Client: I have a 71-residue minibinder designed against an endolysin. How does it sit on the target?

Target sequence: MVEINNQRKAFLDMLAWSEGTDNGRQKTRNHGYDVIVGGELFTDYSDHPRKLVTLNPKLKSTGAGRYQLLSRWWDAYRKQLGLKDFSPKSQDAVALQQIKERGALPMIDRGDIRQAIDRCSNIWASLPGAGYGQFEHKADSLIAKFKEAGGTVREIDV

Starting design: ETLEERLMRVIREAGVFGVVEFLPQDGNIYLLVYVDLRRMSEKEQEKLKKKVEKVAGNNVKSVHLIPYMLQ

Consultant: Every structure and effect we discuss comes from computer prediction, not measurement. The binder presents three strands and their neighboring loops. Its Leu23, Tyr30, Leu32 and His64 gather around target Leu52, whose backbone hydrogen-bonds to binder Gln25. Binder Val19, Glu21, Tyr34 and Tyr68 meet the target helix carrying Ser71, Arg72 and Trp73. Binder Arg38 and the C-terminal tail reach the region around target Ile123 and Tyr132.

Client: Do V19E, Q25Y and I66Q together give the binder better affinity?

Consultant: No, predicted affinity is poorer. On the first strand, Val19 rests against target Arg72 and Trp73 and Gln25 bonds to target Leu52, while Ile66 on the third strand only grazes the target. A charge beside tryptophan or a bulky ring replacing the amide could hurt, but the mutant cannot be placed reliably and no single cause is isolated.

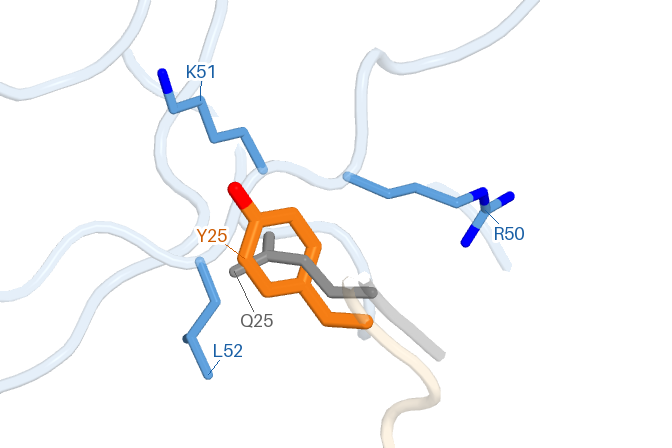
Q25Y near target Arg50, Lys51 and Leu52, with the old side chain gray, the new one orange and target residues blue. Only one of the repeated predictions is pictured each time, with dashes for its possible hydrogen bonds; only those that persist from model to model count as bonds in the text.

Client: Does Y34D with R38I impair binding?

Consultant: Yes, predicted binding is severely impaired, and no dependable pose emerges. Tyr34, on the second strand, lies against target Leu70, Arg72 and Trp73. Loop residue Arg38 bonds to the backbone of target Ala130 and touches Gly131 and Tyr132. Aspartate lacks the ring's broad surface and isoleucine has no side-chain hydrogen-bond donor, so either might contribute.

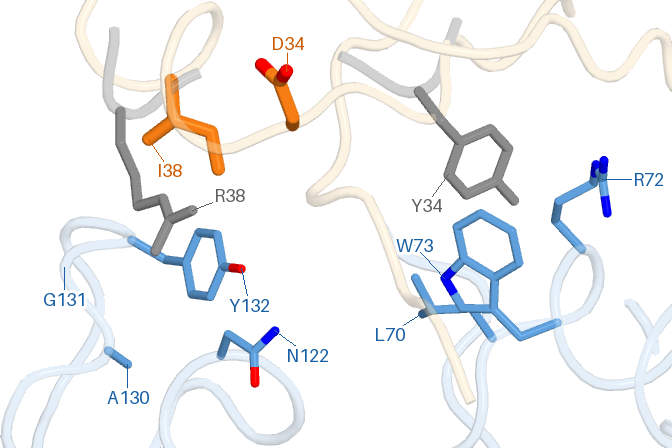
Y34D and R38I laid onto the earlier pose, with target Leu70, Arg72, Trp73, Ala130 and Tyr132.

Client: Does the R39K mutant outperform the starting design?

Consultant: Yes, it is predicted to outperform it by a wide margin. Neither side chain at this loop position keeps a target contact, so nothing local explains the gain. The tail shifts, however: binder Met69 trades target Tyr132 for Trp73, and binder Gln71 gains contact with target Gln68 and a backbone-to-backbone hydrogen bond with Ile123. The benefit may be indirect. This becomes the working design.

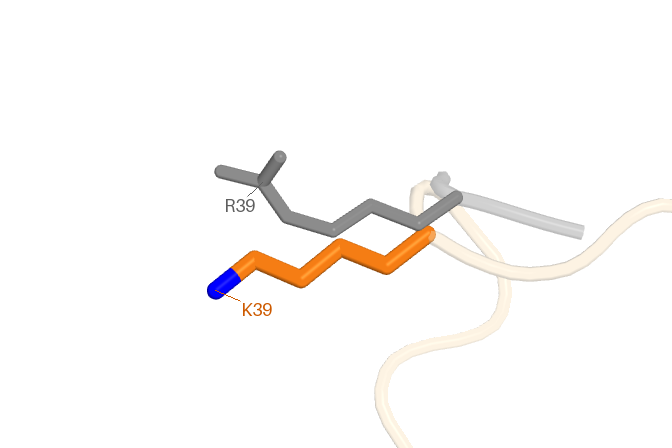
R39K, with no target residue close enough to be drawn.

Client: How does predicted affinity change with Y30I, Y34Q and R38F?

Consultant: It falls steeply. The second strand gives up two rings, Tyr30 against target Leu52 and Tyr34 against the target helix, while phenylalanine cannot reproduce Arg38's bond to target Ala130. Lost aromatic packing is plausible, but there is no trustworthy pose to show the new contacts.

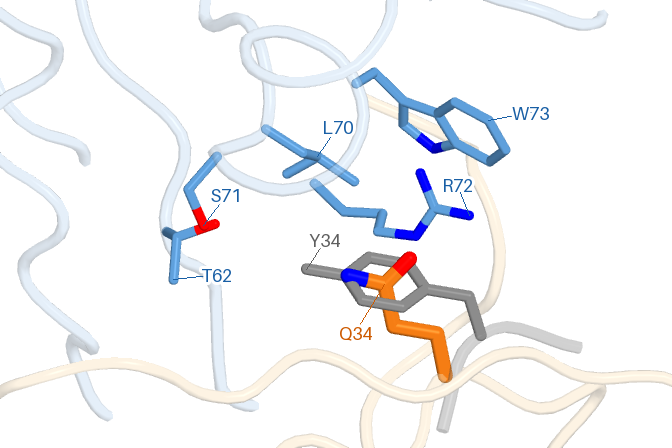
Y34Q with target Thr62, Leu70, Ser71, Arg72 and Trp73.

Client: Does L23A give better affinity than the working design has?

Consultant: No, predicted affinity is much poorer. Leu23, on the first strand, nestles against target Arg50 and Leu52. Alanine holds neither, and binder Glu21 also loses its packing against target Ser71. This single substitution suggests that position 23 needs more reach than a methyl group offers.

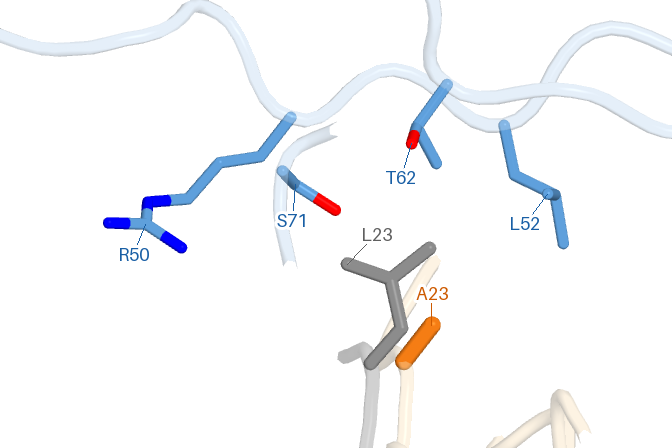
L23A with target Arg50, Leu52, Thr62 and Ser71.

Client: Do Q25H, R38L and L70F impair binding?

Consultant: Yes, modelled binding suffers greatly. Gln25 and Arg38 both hydrogen-bond to the target backbone, and the tail's Leu70 sits against target Ala125 and Tyr132. Histidine changes the bonding geometry, leucine removes donors and phenylalanine needs more room. With the mutant's placement uncertain, these effects cannot be separated.

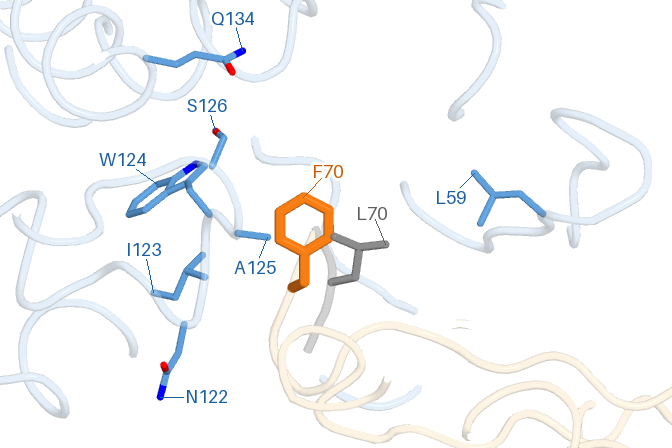
L70F with target residues including Asn122, Ile123, Trp124 and Ala125.

Client: Does Y68N outperform the working design?

Consultant: No, it is predicted to underperform. Like tyrosine, asparagine in this tail position touches target Trp73 and keeps a backbone bond to Tyr132, and it even adds a hydrogen bond to Trp73. Although other contacts also appear, binder Tyr30, Tyr34 and Pro67 lose target Leu52, Trp73 and Tyr132, respectively. A small polar residue may support the surrounding packing less well.

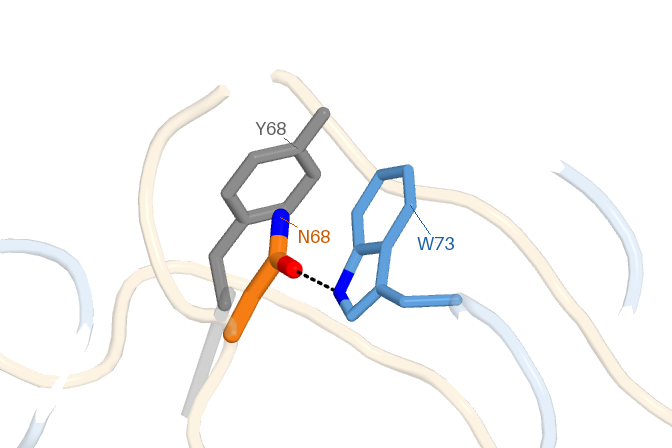
Y68N beside target Trp73.

Client: What happens to predicted affinity with E21S, L70Y and Q71L?

Consultant: It drops sharply, leaving no credible pose. Glu21 on the first strand hydrogen-bonds to target Ser71, which serine may be too short to reach. Terminal Gln71 bonds to target Gln98, something leucine's side chain cannot do, and tyrosine adds bulk next door at binder position 70. Any of these could contribute.

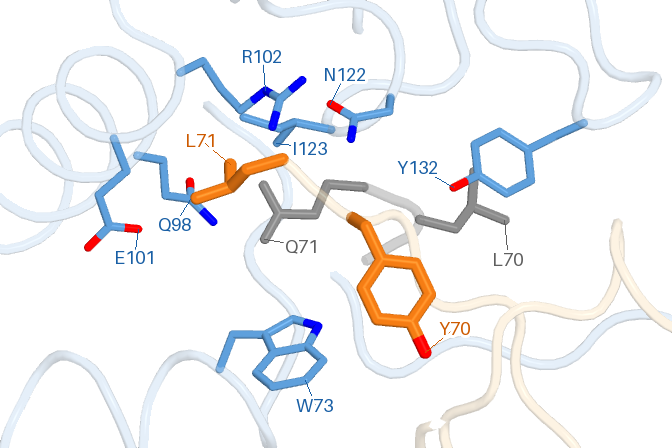
Q71L and L70Y laid onto the earlier pose, with target Trp73, Gln98, Ile123 and Tyr132.

Client: Is affinity better with E21K, Q25I and Y68F?

Consultant: No, it is predicted to be far poorer. Binder Glu21 lies near the like charge of target Asp75, so lysine looks attractive, but it would also sit beside target Arg72. Isoleucine removes the amide that bonds to target Leu52, while phenylalanine retains the ring that meets target Trp73. The mutant's placement is unresolved, as is each substitution's share.

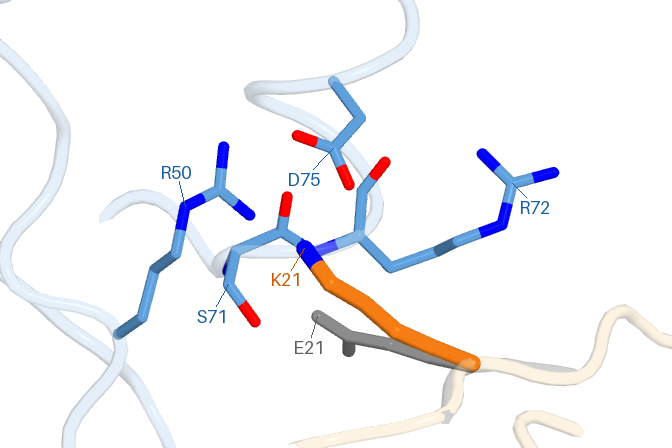
E21K laid onto the earlier pose, with target Arg50, Ser71, Arg72 and Asp75.

Client: Does L23I with R38A impair binding?

Consultant: No, predicted binding is left about intact. Ile23 keeps target Arg50 but not Leu52, and Ala38 gives up all of arginine's contacts. Meanwhile binder Glu21 gains a salt bridge to target Arg50, and binder Gln71 gains contacts with target Leu70, which may compensate. Arg38 thus seems dispensable in this pairing. The working design stays unchanged.

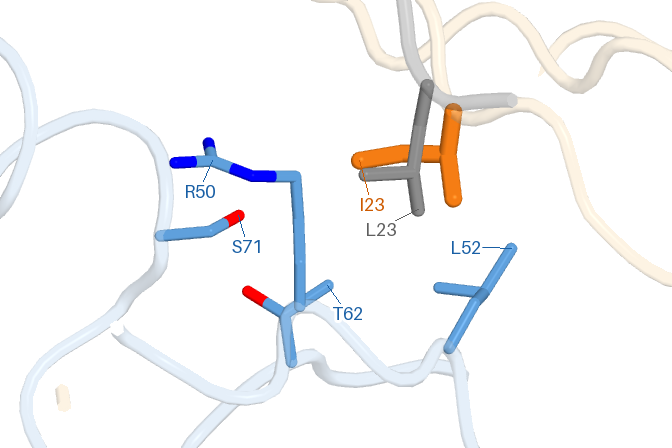
L23I with target Arg50, Leu52, Thr62 and Ser71.

Client: Does the mutant with E21R and Q25R outperform the working design?

Consultant: No, it is expected to underperform badly, and it has no reliable pose. The replaced residues bond to target Ser71 and the Leu52 backbone. Long positive side chains may disrupt those bonds and be repelled by target Arg50, Lys51 and Arg72.

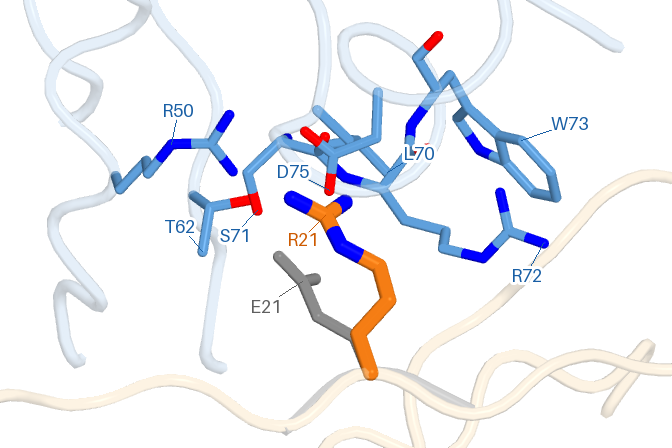
E21R laid onto the earlier pose, with target Arg50, Ser71, Arg72 and Asp75.

Client: Describe the change in predicted affinity from V19I and Q25N.

Consultant: It falls a long way. Ile19 keeps valine's contact with target Arg72 and adds Trp73, but Asn25 loses both the bond and the packing with target Leu52. Binder Leu23 also leaves that leucine, and binder Tyr34 leaves target Trp73. An amide one carbon too short is the likelier cause, though V19I is not cleared.

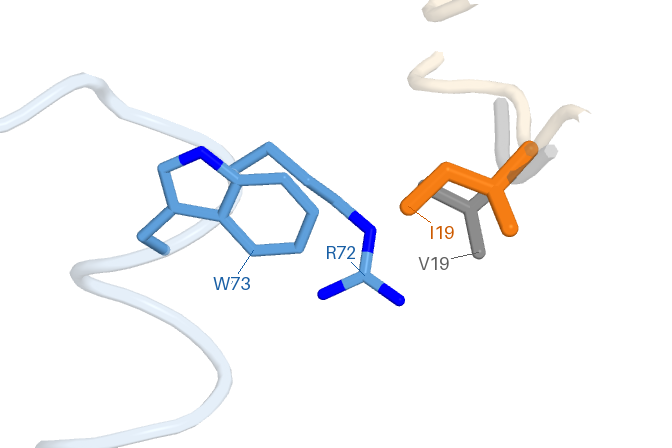
V19I with target Arg72 and Trp73.

Client: Do Y34F and L70F give better affinity?

Consultant: No, computed affinity is much poorer. Phe34 retains target Leu70 and Arg72 but loses Trp73. Binder residue 70 moves from target Ala125 and Tyr132 to Trp73 and Tyr77, and binder Pro67 and Met69 lose contacts, despite gains elsewhere. A displaced tail, the missing hydroxyl or both could be responsible.

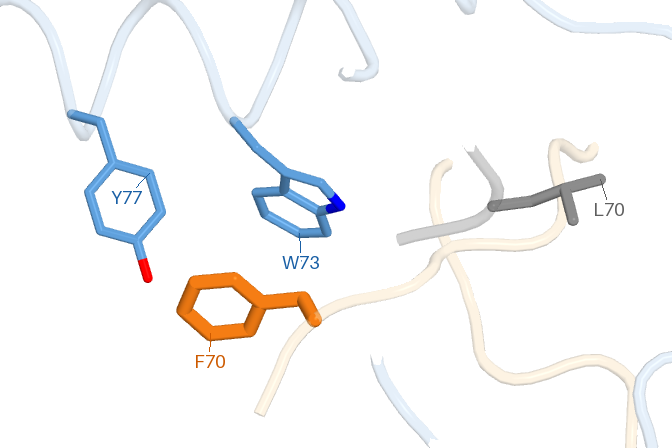
L70F with the old binder laid onto the new pose, beside target Trp73 and Tyr77.

Client: Do I66Q and L70G impair binding?

Consultant: No, they improve predicted binding. Where Ile66 simply leans on target Lys60, glutamine hydrogen-bonds to its backbone. Gly70 exchanges leucine's packing for backbone-to-backbone bonds with target Asn122 and Ile123, perhaps because small, flexible glycine lets the tail lie closer. Neither can take sole credit, and both join R39K in the working design.

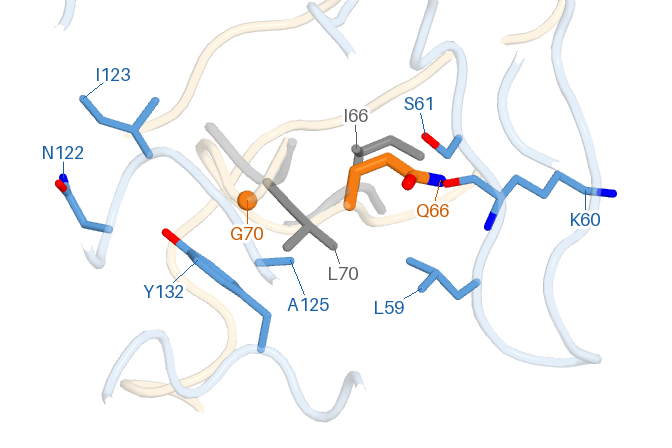
L70G and I66Q with target Lys60, Asn122, Ile123, Ala125 and Tyr132.

Client: Does adding V52L, H64E and P67D outperform that design?

Consultant: Yes, this mutant is predicted to outperform it. Binder position 52, in the second helix, has no stable target contact before or after. On the third strand, Glu64 still meets target Lys60 and Asp67 still meets target Tyr132. Negative charge may suit the lysine's surroundings, but the unchanged contacts do not explain the gain. All three are carried forward.

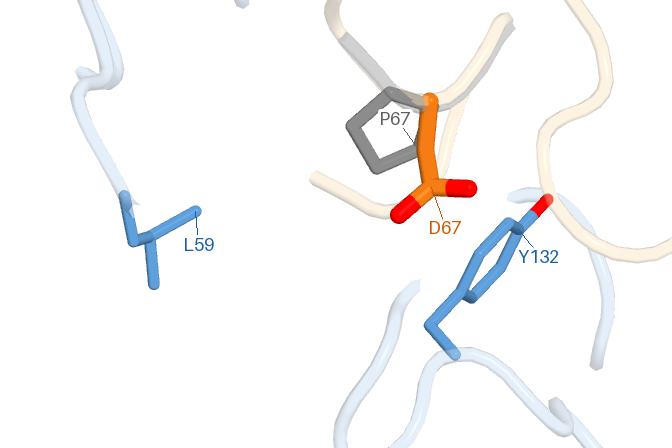
P67D with target Leu59 and Tyr132.

Client: How does predicted affinity respond to Q25R, D67S and Y68L?

Consultant: It falls heavily, and the binder cannot be placed with confidence. The substitutions replace the amide bonded to target Leu52, the acid against target Tyr132 and the ring against target Trp73. Losing Gln25 is a recurring suspect, although this mutant does not isolate it.

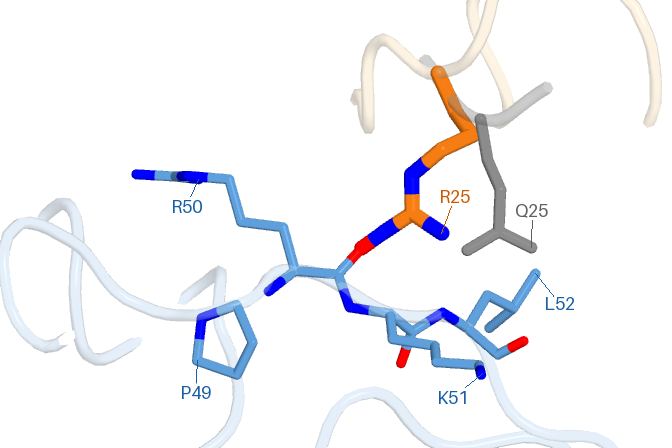
Q25R with target Pro49, Arg50, Lys51 and Leu52.

Client: Does Y68L alone give better affinity?

Consultant: No, predicted affinity is about equal, so Tyr68 stays. Leucine preserves both the packing and the backbone hydrogen bond with target Trp73, suggesting that hydrophobic bulk can serve without a ring. That points to Q25R, D67S or the combination as the trouble in the previous mutant.

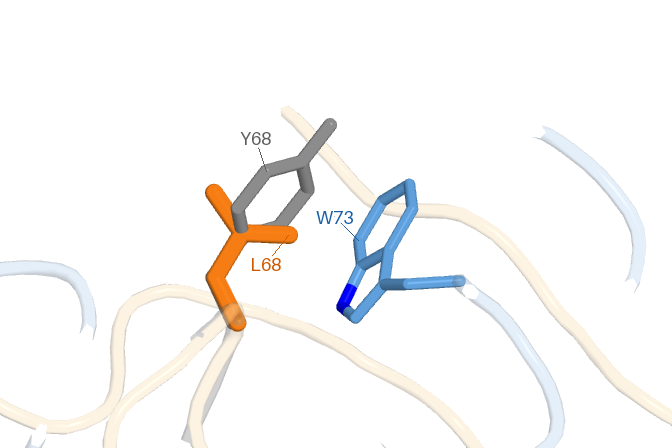
Y68L beside target Trp73.

Client: Does R38E impair binding?

Consultant: Yes, predicted binding is impaired. Glutamate only brushes target Ala130, Gly131 and Tyr132, losing arginine's hydrogen bond, and binder Gly70 loses its bond to target Ile123. Since alanine is tolerated alongside L23I, negative charge near this loop's backbone carbonyls may matter more than the absence of arginine.

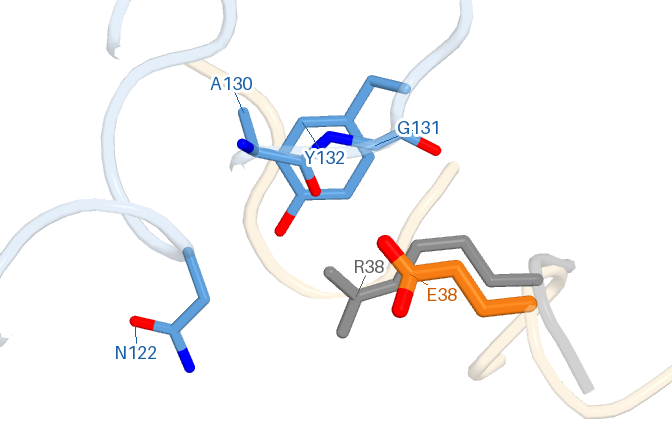
R38E with target Asn122, Ala130, Gly131 and Tyr132.

Client: Does the mutant with Y34F, Q66H and Y68F outperform the working design?

Consultant: No, it is predicted to underperform greatly. Phe34 keeps target Arg72 and adds Leu70, His66 keeps the bond to target Lys60, and Phe68 keeps target Trp73, so the contacts leave the loss unexplained. Y34F also appears in an earlier large drop, which hints that its hydroxyl matters without proving it.

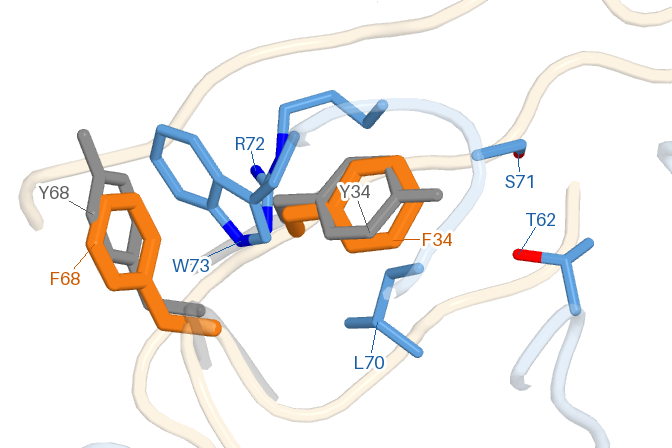
Y34F and Y68F with target Thr62, Leu70, Ser71, Arg72 and Trp73.

Client: Which design is best overall?

Consultant: The one carrying R39K, V52L, H64E, I66Q, P67D and L70G. Its predicted binding is far better than the starting design's, and its interface is modelled with confidence.

Final sequence: ETLEERLMRVIREAGVFGVVEFLPQDGNIYLLVYVDLRKMSEKEQEKLKKKLEKVAGNNVKSVELQDYMGQ

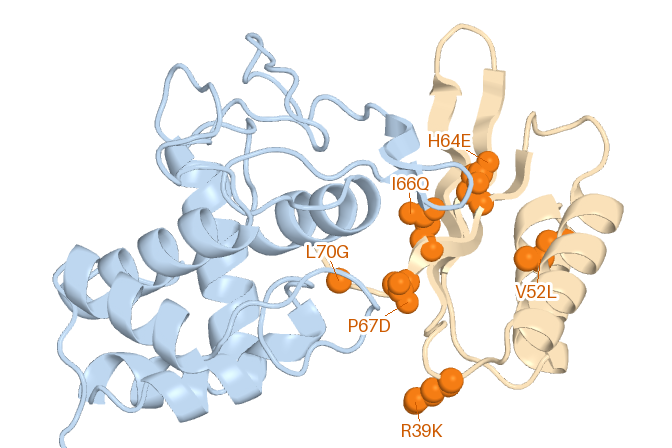
The whole final complex, with the target pale blue, the binder pale orange and side chains that differ from the start as orange spheres.

Client: What does this target want from a binder?

Consultant: The predictions favor a hydrophobic patch around target Leu52 and Arg50, built from binder Tyr30, Leu32 and a leucine-sized residue at 23, with Gln25 reaching the target backbone. Against the helix bearing target Arg72 and Trp73, they favor binder Val19, Glu21, Tyr34 and either tyrosine or leucine at 68. Every mutant replacing Glu21, Gln25 or Tyr34 fares worse, though always with other substitutions present.

They also favor hydrogen bonds to the target's backbone: binder Gln66 to target Lys60, and a close-lying Gly70 and Gln71 tail along target Ile123 and Ala125. Binder Lys39 and the group of Leu52, Glu64 and Asp67 are preferred for less clear reasons. On the binder, the predictions argue against alanine at 23, glutamate at 38 and asparagine at 68, and more tentatively against positive charge at 21 or 25, a shorter amide at 25 and aromatic bulk at 70.